Fitting a nanobody to a fungal PH domain-containing protein

How does a binder grip a surface made mostly of loops, where oily side chains lie among charges and exposed backbone? This site on a PH domain-containing protein from Sordariomycetes poses that problem: burying nonpolar groups is favorable, but polar groups stripped of water need new partners.

The target sequence is: MMKPLYNAFIRTHHITSRKKVQRLRHAAQVLQVDFVMLRFGGAPGLMYVESQSEEAVAEWVAAVHSLRYKDYRCLRKPSPVQAAEFGAQADANIAVERLGDGFHEIYSVAEFGKQIDLRGLRDWWQKAMGYKSE

The starting nanobody, our first baseline, is: QVQLQESGGGLVQAGGSLRLSCAASGNTSRIYQMGWYRQAPGKEREFVAAIIGGGSTKYADSVKGRFTISRDNAKNTVYLQMNSLKPEDTAVYYCASNFGLYWGQGTQVTVSS

Modelled complex:
Amino acid sequence: MMKPLYNAFIRTHHITSRKKVQRLRHAAQVLQVDFVMLRFGGAPGLMYVESQSEEAVAEWVAAVHSLRYKDYRCLRKPSPVQAAEFGAQADANIAVERLGDGFHEIYSVAEFGKQIDLRGLRDWWQKAMGYKSE
Amino acid sequence: QVQLQESGGGLVQAGGSLRLSCAASGNTSRIYQMGWYRQAPGKEREFVAAIIGGGSTKYADSVKGRFTISRDNAKNTVYLQMNSLKPEDTAVYYCASNFGLYWGQGTQVTVSS
Repeated sequence: MMKPLYNAFIRTHHITSRKKVQRLRHAAQVLQVDFVMLRFGGAPGLMYVESQSEEAVAEWVAAVHSLRYKDYRCLRKPSPVQAAEFGAQADANIAVERLGDGFHEIYSVAEFGKQIDLRGLRDWWQKAMGYKSE
Repeated sequence: QVQLQESGGGLVQAGGSLRLSCAASGNTSRIYQMGWYRQAPGKEREFVAAIIGGGSTKYADSVKGRFTISRDNAKNTVYLQMNSLKPEDTAVYYCASNFGLYWGQGTQVTVSS
């Protein structure tokens, strides 16, 4: 019980290639990544990955980088989640609203941010997006 | 699926101590965080303490120095040692895993003056 959780967060200009998304879905299956979500559509492109395997997160991020998305930036590099990064908020409906393990497409920044918040990472996300100072 | 079971709640006088336990069962291999939350009557549920993989901890300001979270990974259990209890600590205490993905049913803590 209680192995570290590793995650990463990537921004691109957009995510509109079904071929690239299928390659990333396949990479997540092969690498046995626990959870991926990406925001499909025009700007901004957003991707979030988490796993209890550091190697799986790092290799999946490398797969994203290799696909040459426009304006690629890894805003949060593969790293263990720290206790200081979790917010204090609790929501009674987290289990109902939170996406489970797997590979997910999201279609709005607001919905993507909500899933980050349901993981307790609101502050981390707001800093990564530039909504809040470091 | 993960099941969480709290125990150790009860009635205690102000200044006293209690130790809460939260036993996890089911698919515990995916647990990366355990925490304690509390809800007083008429108030929103609030964060108390958490422990994550790697062993680091976080506390609400209202309990720092009085409460200690710890774990026994062999027993799939986390503990909340509550010292110097005050009437305002009266609440139902909930155990949660993975920042609220799974919840226990709660245990009542009542601190009398």

Residues are numbered sequentially along each chain, not by an antibody scheme, and CDR1 to CDR3 are the nanobody's variable loops. Every structure and outcome here comes from computation, with nothing measured at the bench.

Problem: Is predicted binding gained or reduced with I31F, in CDR1?

Solution: Reduced, and sharply. The binder's Ile31 rests against the target's Met1 and Met2, with a hydrogen bond between its backbone and that of Met2. The mutant cannot be placed reliably, so poor room for the ring is only a guess.

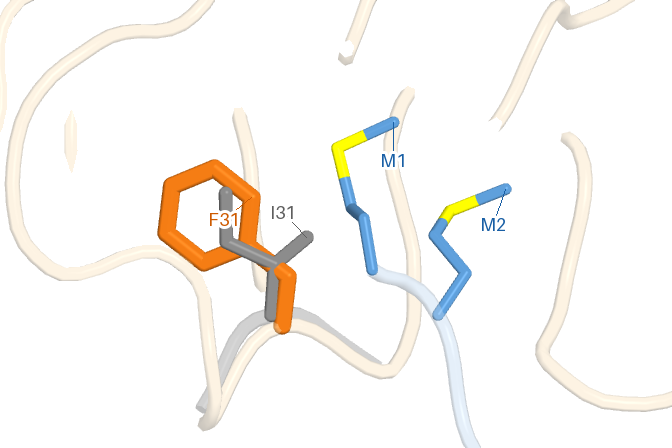
I31F laid onto the baseline's pose, with the old side chain gray, the new one orange and target Met1 and Met2 blue. The close-ups each come from a single predicted structure, whose polar contacts are dashed; the description keeps to bonds found in a majority of the models.

Problem: Is the CDR3 mutant F99P predicted to bind the target more strongly?

Solution: Yes, it appears to, and it becomes the baseline. The binder's Phe99 touches target Phe86, Gln89, Arg119 and Gly120. Proline keeps only Phe86 but adds a backbone hydrogen bond to target Arg98. A smaller residue may suit this spot despite touching less.

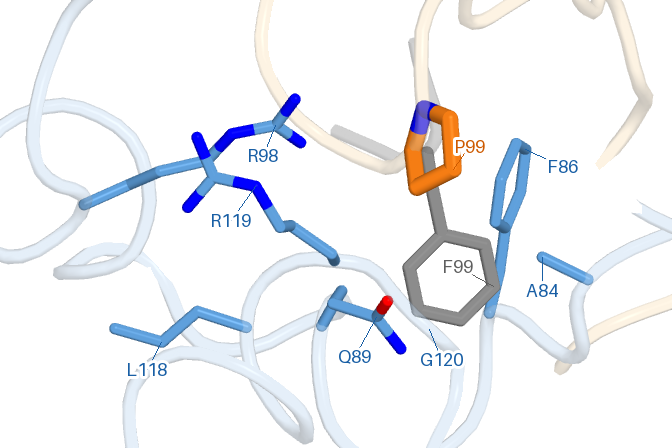
F99P with target Phe86, Gln89, Arg98 and Arg119.

Problem: Judge Y32W, in CDR1: does modelled binding drop?

Solution: No, it holds steady, and the baseline keeps Tyr32. Both rings lie against target Leu5. Tryptophan trades the hydrogen bond to target Arg98 for contact with Val81, while the binder's Arg45 reaches target Ala92. These changes may roughly cancel.

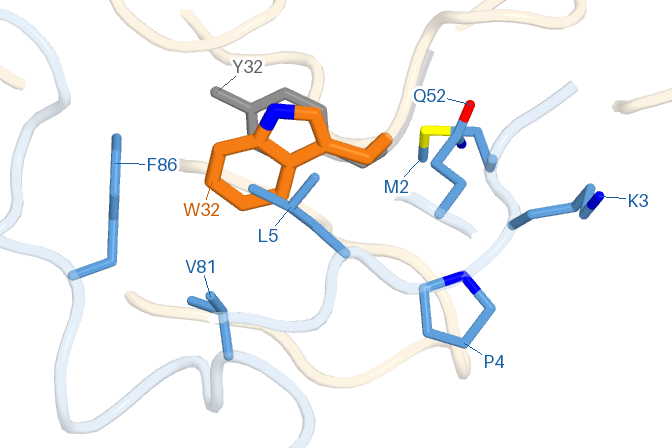
Y32W with target Leu5, Val81 and Phe86.

Problem: Is computed binding gained or reduced with P99I?

Solution: Gained, so Ile99 is carried forward. It stays against target Phe86 and gives up the backbone bond to Arg98. Elsewhere, binder Ser56 gains a hydrogen bond to the backbone of target Ala83, and binder Leu101 meets target Ala95. The branched, nonpolar side chain may help seat the neighboring loops.

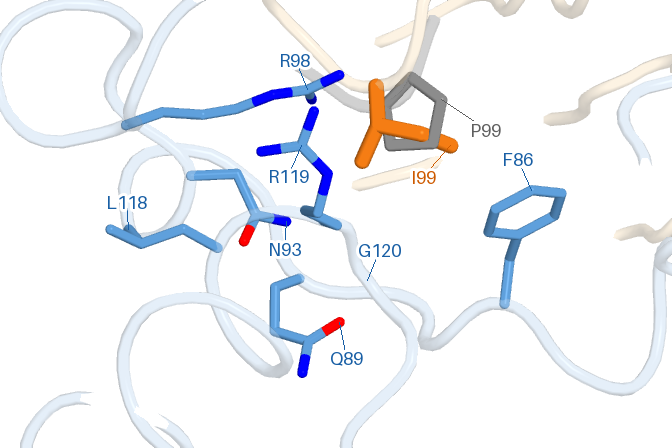
P99I with target Phe86, Arg98 and Arg119.

Problem: Is the CDR2 mutant I52L expected to bind more strongly?

Solution: No, it is predicted to bind far more weakly. The binder's Ile52 nestles against target Gln82, Ala83 and Phe86, whereas leucine yields no trustworthy arrangement. The two are the same size, which suggests that the position of the branch matters.

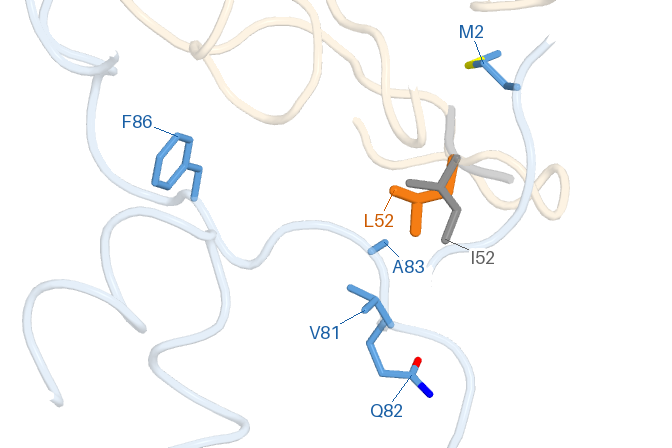
I52L with target Gln82, Ala83 and Phe86.

Problem: Judge R30Y, in CDR1: does predicted binding drop?

Solution: Yes, it drops. The binder's Arg30 forms salt bridges with target Asp34 and Asp101, while neutral tyrosine only grazes Gln52. Binder Ile31 gains contact with target Met2, but binder Ser56 loses its bond to target Ala83. Losing the positive charge beside these acids is the likely cost.

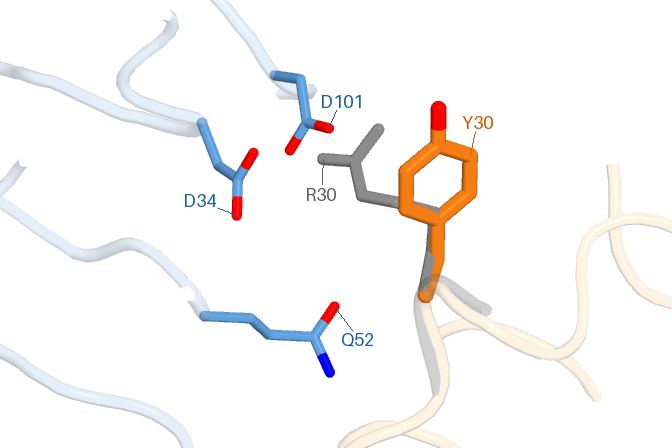
R30Y with target Asp34, Gln52 and Asp101.

Problem: Is modelled binding gained or reduced with Y32E?

Solution: Greatly reduced. In this baseline, Tyr32 lies against target Leu5 and Phe86 and hydrogen-bonds to Arg98. Glutamate could in principle pair with that arginine, but no dependable complex emerges. The nonpolar neighbors probably favor a ring over a charge.

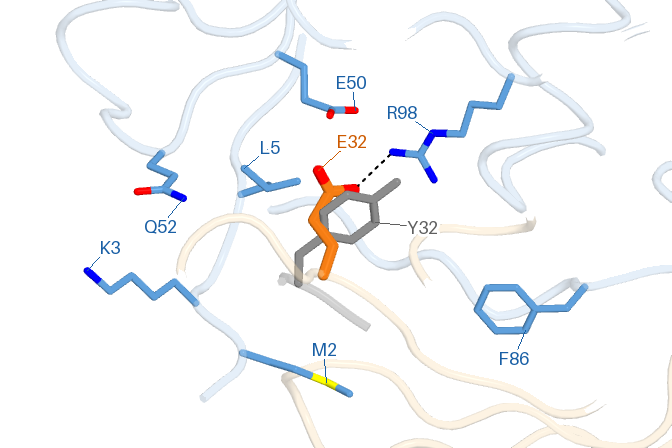
Y32E with target Leu5, Glu50, Phe86 and Arg98.

Problem: Is the Y32P mutant predicted to bind more strongly?

Solution: No, it appears to bind much more weakly, and its position on the target is uncertain. Proline has neither the aromatic ring that meets target Leu5 and Phe86 nor a group to bond with Arg98 from its side chain. It may also distort CDR1.

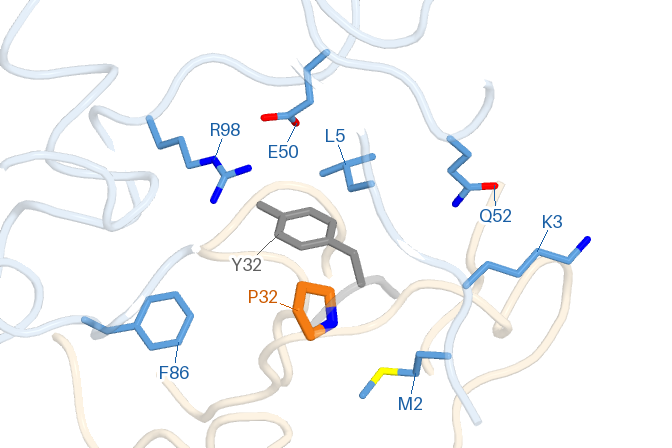
Y32P with target Leu5, Phe86 and Arg98.

Problem: Judge K58V, in CDR2: does computed binding drop?

Solution: Yes, it drops steeply. The binder's Lys58 runs along target Ala83 and hydrogen-bonds to the backbone of Phe86. Valine hardly reaches Ala83 and has no side-chain donor, so both length and polarity may count here.

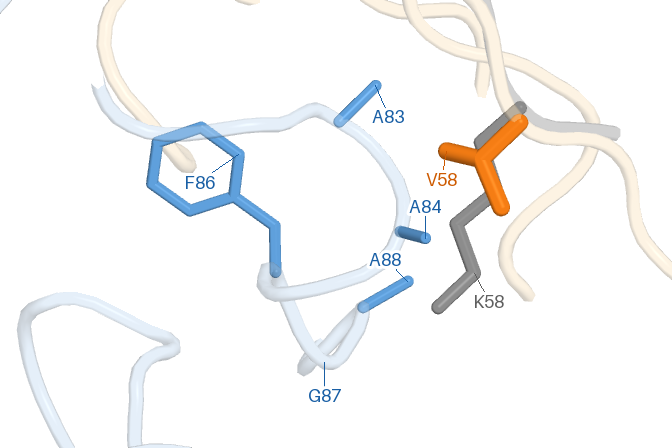
K58V with target Ala83 and Phe86.

Problem: Is predicted binding gained or reduced with G53Y, in CDR2?

Solution: Reduced by a wide margin. The binder's Gly53 only brushes target Met2, Lys3 and Pro4, whereas tyrosine presses against them and bonds to the backbone of Val81. Binder Ile31 gains a backbone bond to target Lys3 but loses one to Gln52, and binder Arg45 and Ile52 lose target Ala90 and Gln82, respectively. The ring may win its contacts by shifting the rest of the interface.

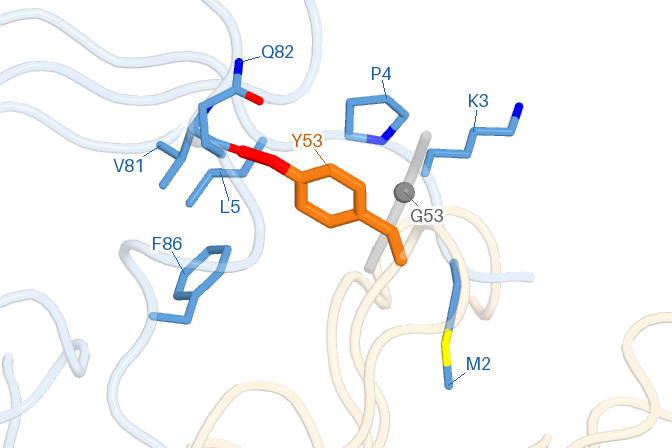
G53Y with target Met2, Lys3, Pro4 and Val81.

Problem: Is the I99L mutant expected to bind more strongly?

Solution: No, the prediction is weaker binding. Either side chain meets target Phe86, and the mutant even adds contacts from binder Arg30 to target Gln52 and from binder Ile31 to target Met2. The contacts do not explain the loss.

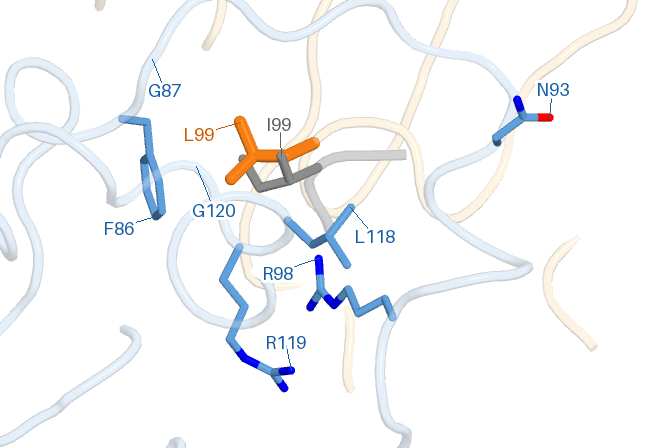
I99L with target Phe86, Arg98 and Arg119.

Problem: Judge L101D, in CDR3: does modelled binding drop?

Solution: Yes, it falls a long way. The binder's Leu101 covers target Ala95, while aspartate forms a salt bridge with target Arg98. Binder Ile99 gains a backbone bond to that arginine, and binder Thr28 meets target Met1. However, binder Tyr32, Arg45 and Ser56 lose their respective links to target Arg98, Ala90 and Ala83. The new charge pair apparently cannot repay the lost packing and hydrogen bonds.

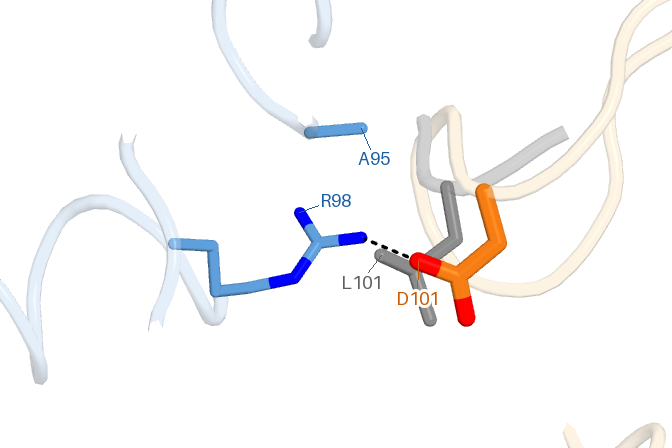
L101D with target Ala95 and Arg98.

Problem: Is computed binding gained or reduced with T57R, in CDR2?

Solution: Reduced. The binder's Thr57 and its replacement both just skim target Ala83, so the contacts offer no clear reason.

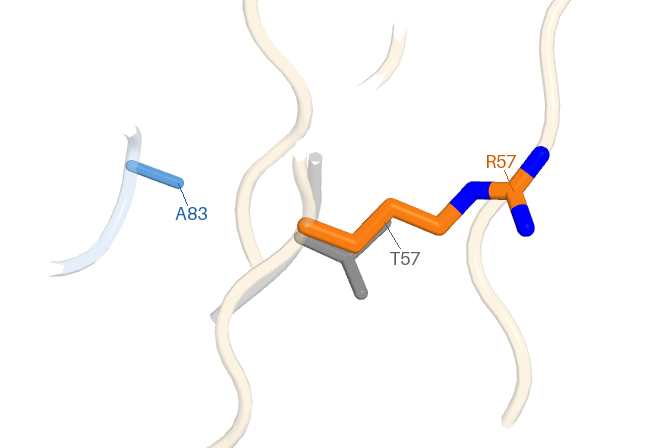
T57R with target Ala83.

Problem: Is the I99K mutant predicted to bind more strongly?

Solution: No, it appears to bind more weakly. Lysine keeps isoleucine's contact with target Phe86 and adds a hydrogen bond to the backbone of Gly87, but binder Arg45 leaves target Ala90. Partly burying a charge may cost more than the bond returns.

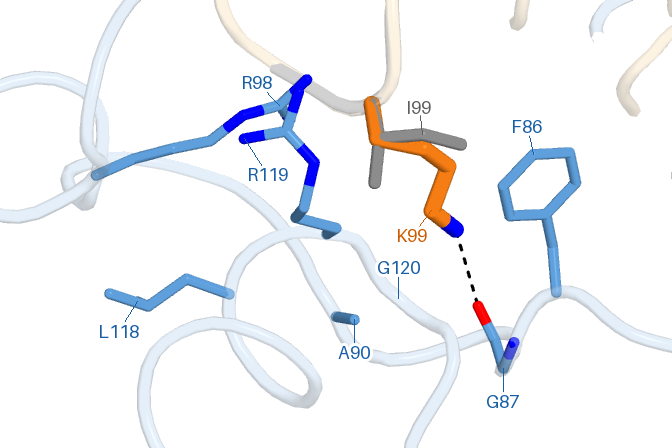
I99K with target Phe86, Gly87 and Ala90.

Problem: Judge I52M: does predicted binding drop?

Solution: No, it stays about level, and the baseline is unchanged. Methionine keeps target Ala83 and Phe86 and exchanges Gln82 for Val81, while binder Ile31 loses its backbone bond to target Met2. A flexible, unbranched chain may adapt where leucine cannot.

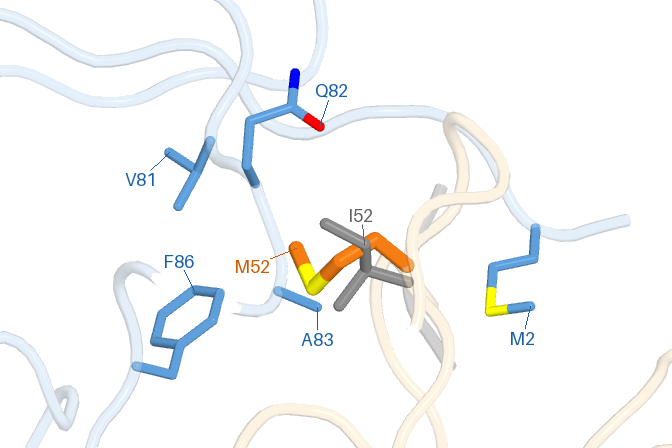
I52M with target Val81, Gln82, Ala83 and Phe86.

Problem: Is modelled binding gained or reduced with I52T?

Solution: Gained, and Thr52 joins the baseline. It keeps target Ala83 and Phe86 while releasing Gln82, and binder Gln33 now reaches Phe86 too. Binder Ile31 shifts its packing from target Met1 to Met2 and its backbone bond from Met2 to Lys3, while binder Ile51 loses target Met2. Threonine branches near the backbone like isoleucine but is smaller, which may let the loops settle more comfortably.

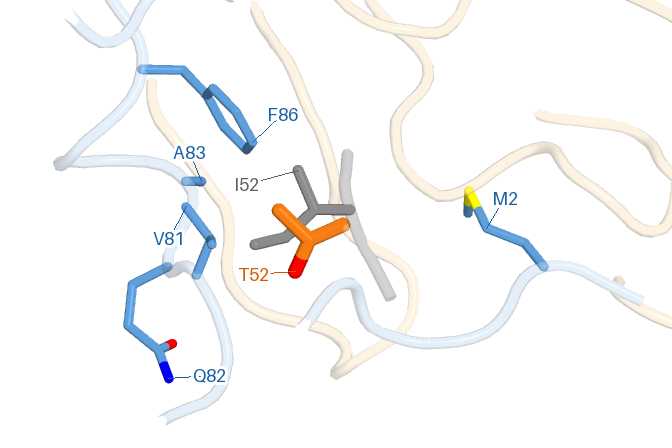
I52T with target Met2, Gln82, Ala83 and Phe86.

This mutant is the best design overall. It carries I52T and F99I, the latter reached by way of proline, and is predicted to bind far better than the starting nanobody, with a confidently modelled interface.

Its sequence is: QVQLQESGGGLVQAGGSLRLSCAASGNTSRIYQMGWYRQAPGKEREFVAAITGGGSTKYADSVKGRFTISRDNAKNTVYLQMNSLKPEDTAVYYCASNIGLYWGQGTQVTVSS

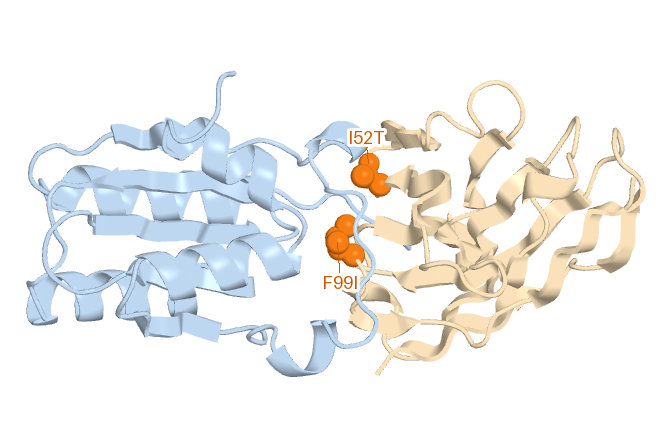
The final complex, with the target pale blue, the binder pale orange and the side chains changed by I52T and F99I as orange spheres.

What does this target want from a binder? The predictions favor a close fit around target Phe86, supplied by binder Tyr32, Gln33, Thr52 and Ile99, the last also touching target Arg119. At binder positions 52 and 99, the best residues tried both branch near the backbone: threonine and isoleucine, respectively. Position 32 favors an aromatic ring against target Leu5, with tyrosine and tryptophan comparable.

Around that center, the predictions favor binder Ile31 along the target's N-terminus, a positive Arg30 facing target Asp34 and Asp101, a long Lys58 reaching the backbone of target Phe86, and a nonpolar Leu101 on target Ala95. The binder's framework residues Tyr37, Arg45, Phe47 and Trp103 cover target Ala88 to Ala90, though no mutation tests them.

The predictions argue against aromatic bulk at binder positions 31 and 53, leucine at 52 or 99, and proline at 32. They also disfavor the new charges tried: acids at 32 and 101, arginine at 57 and lysine at 99. An added hydrogen bond or salt bridge can accompany weaker predicted binding, so weigh each one against what the rest of the interface gives up.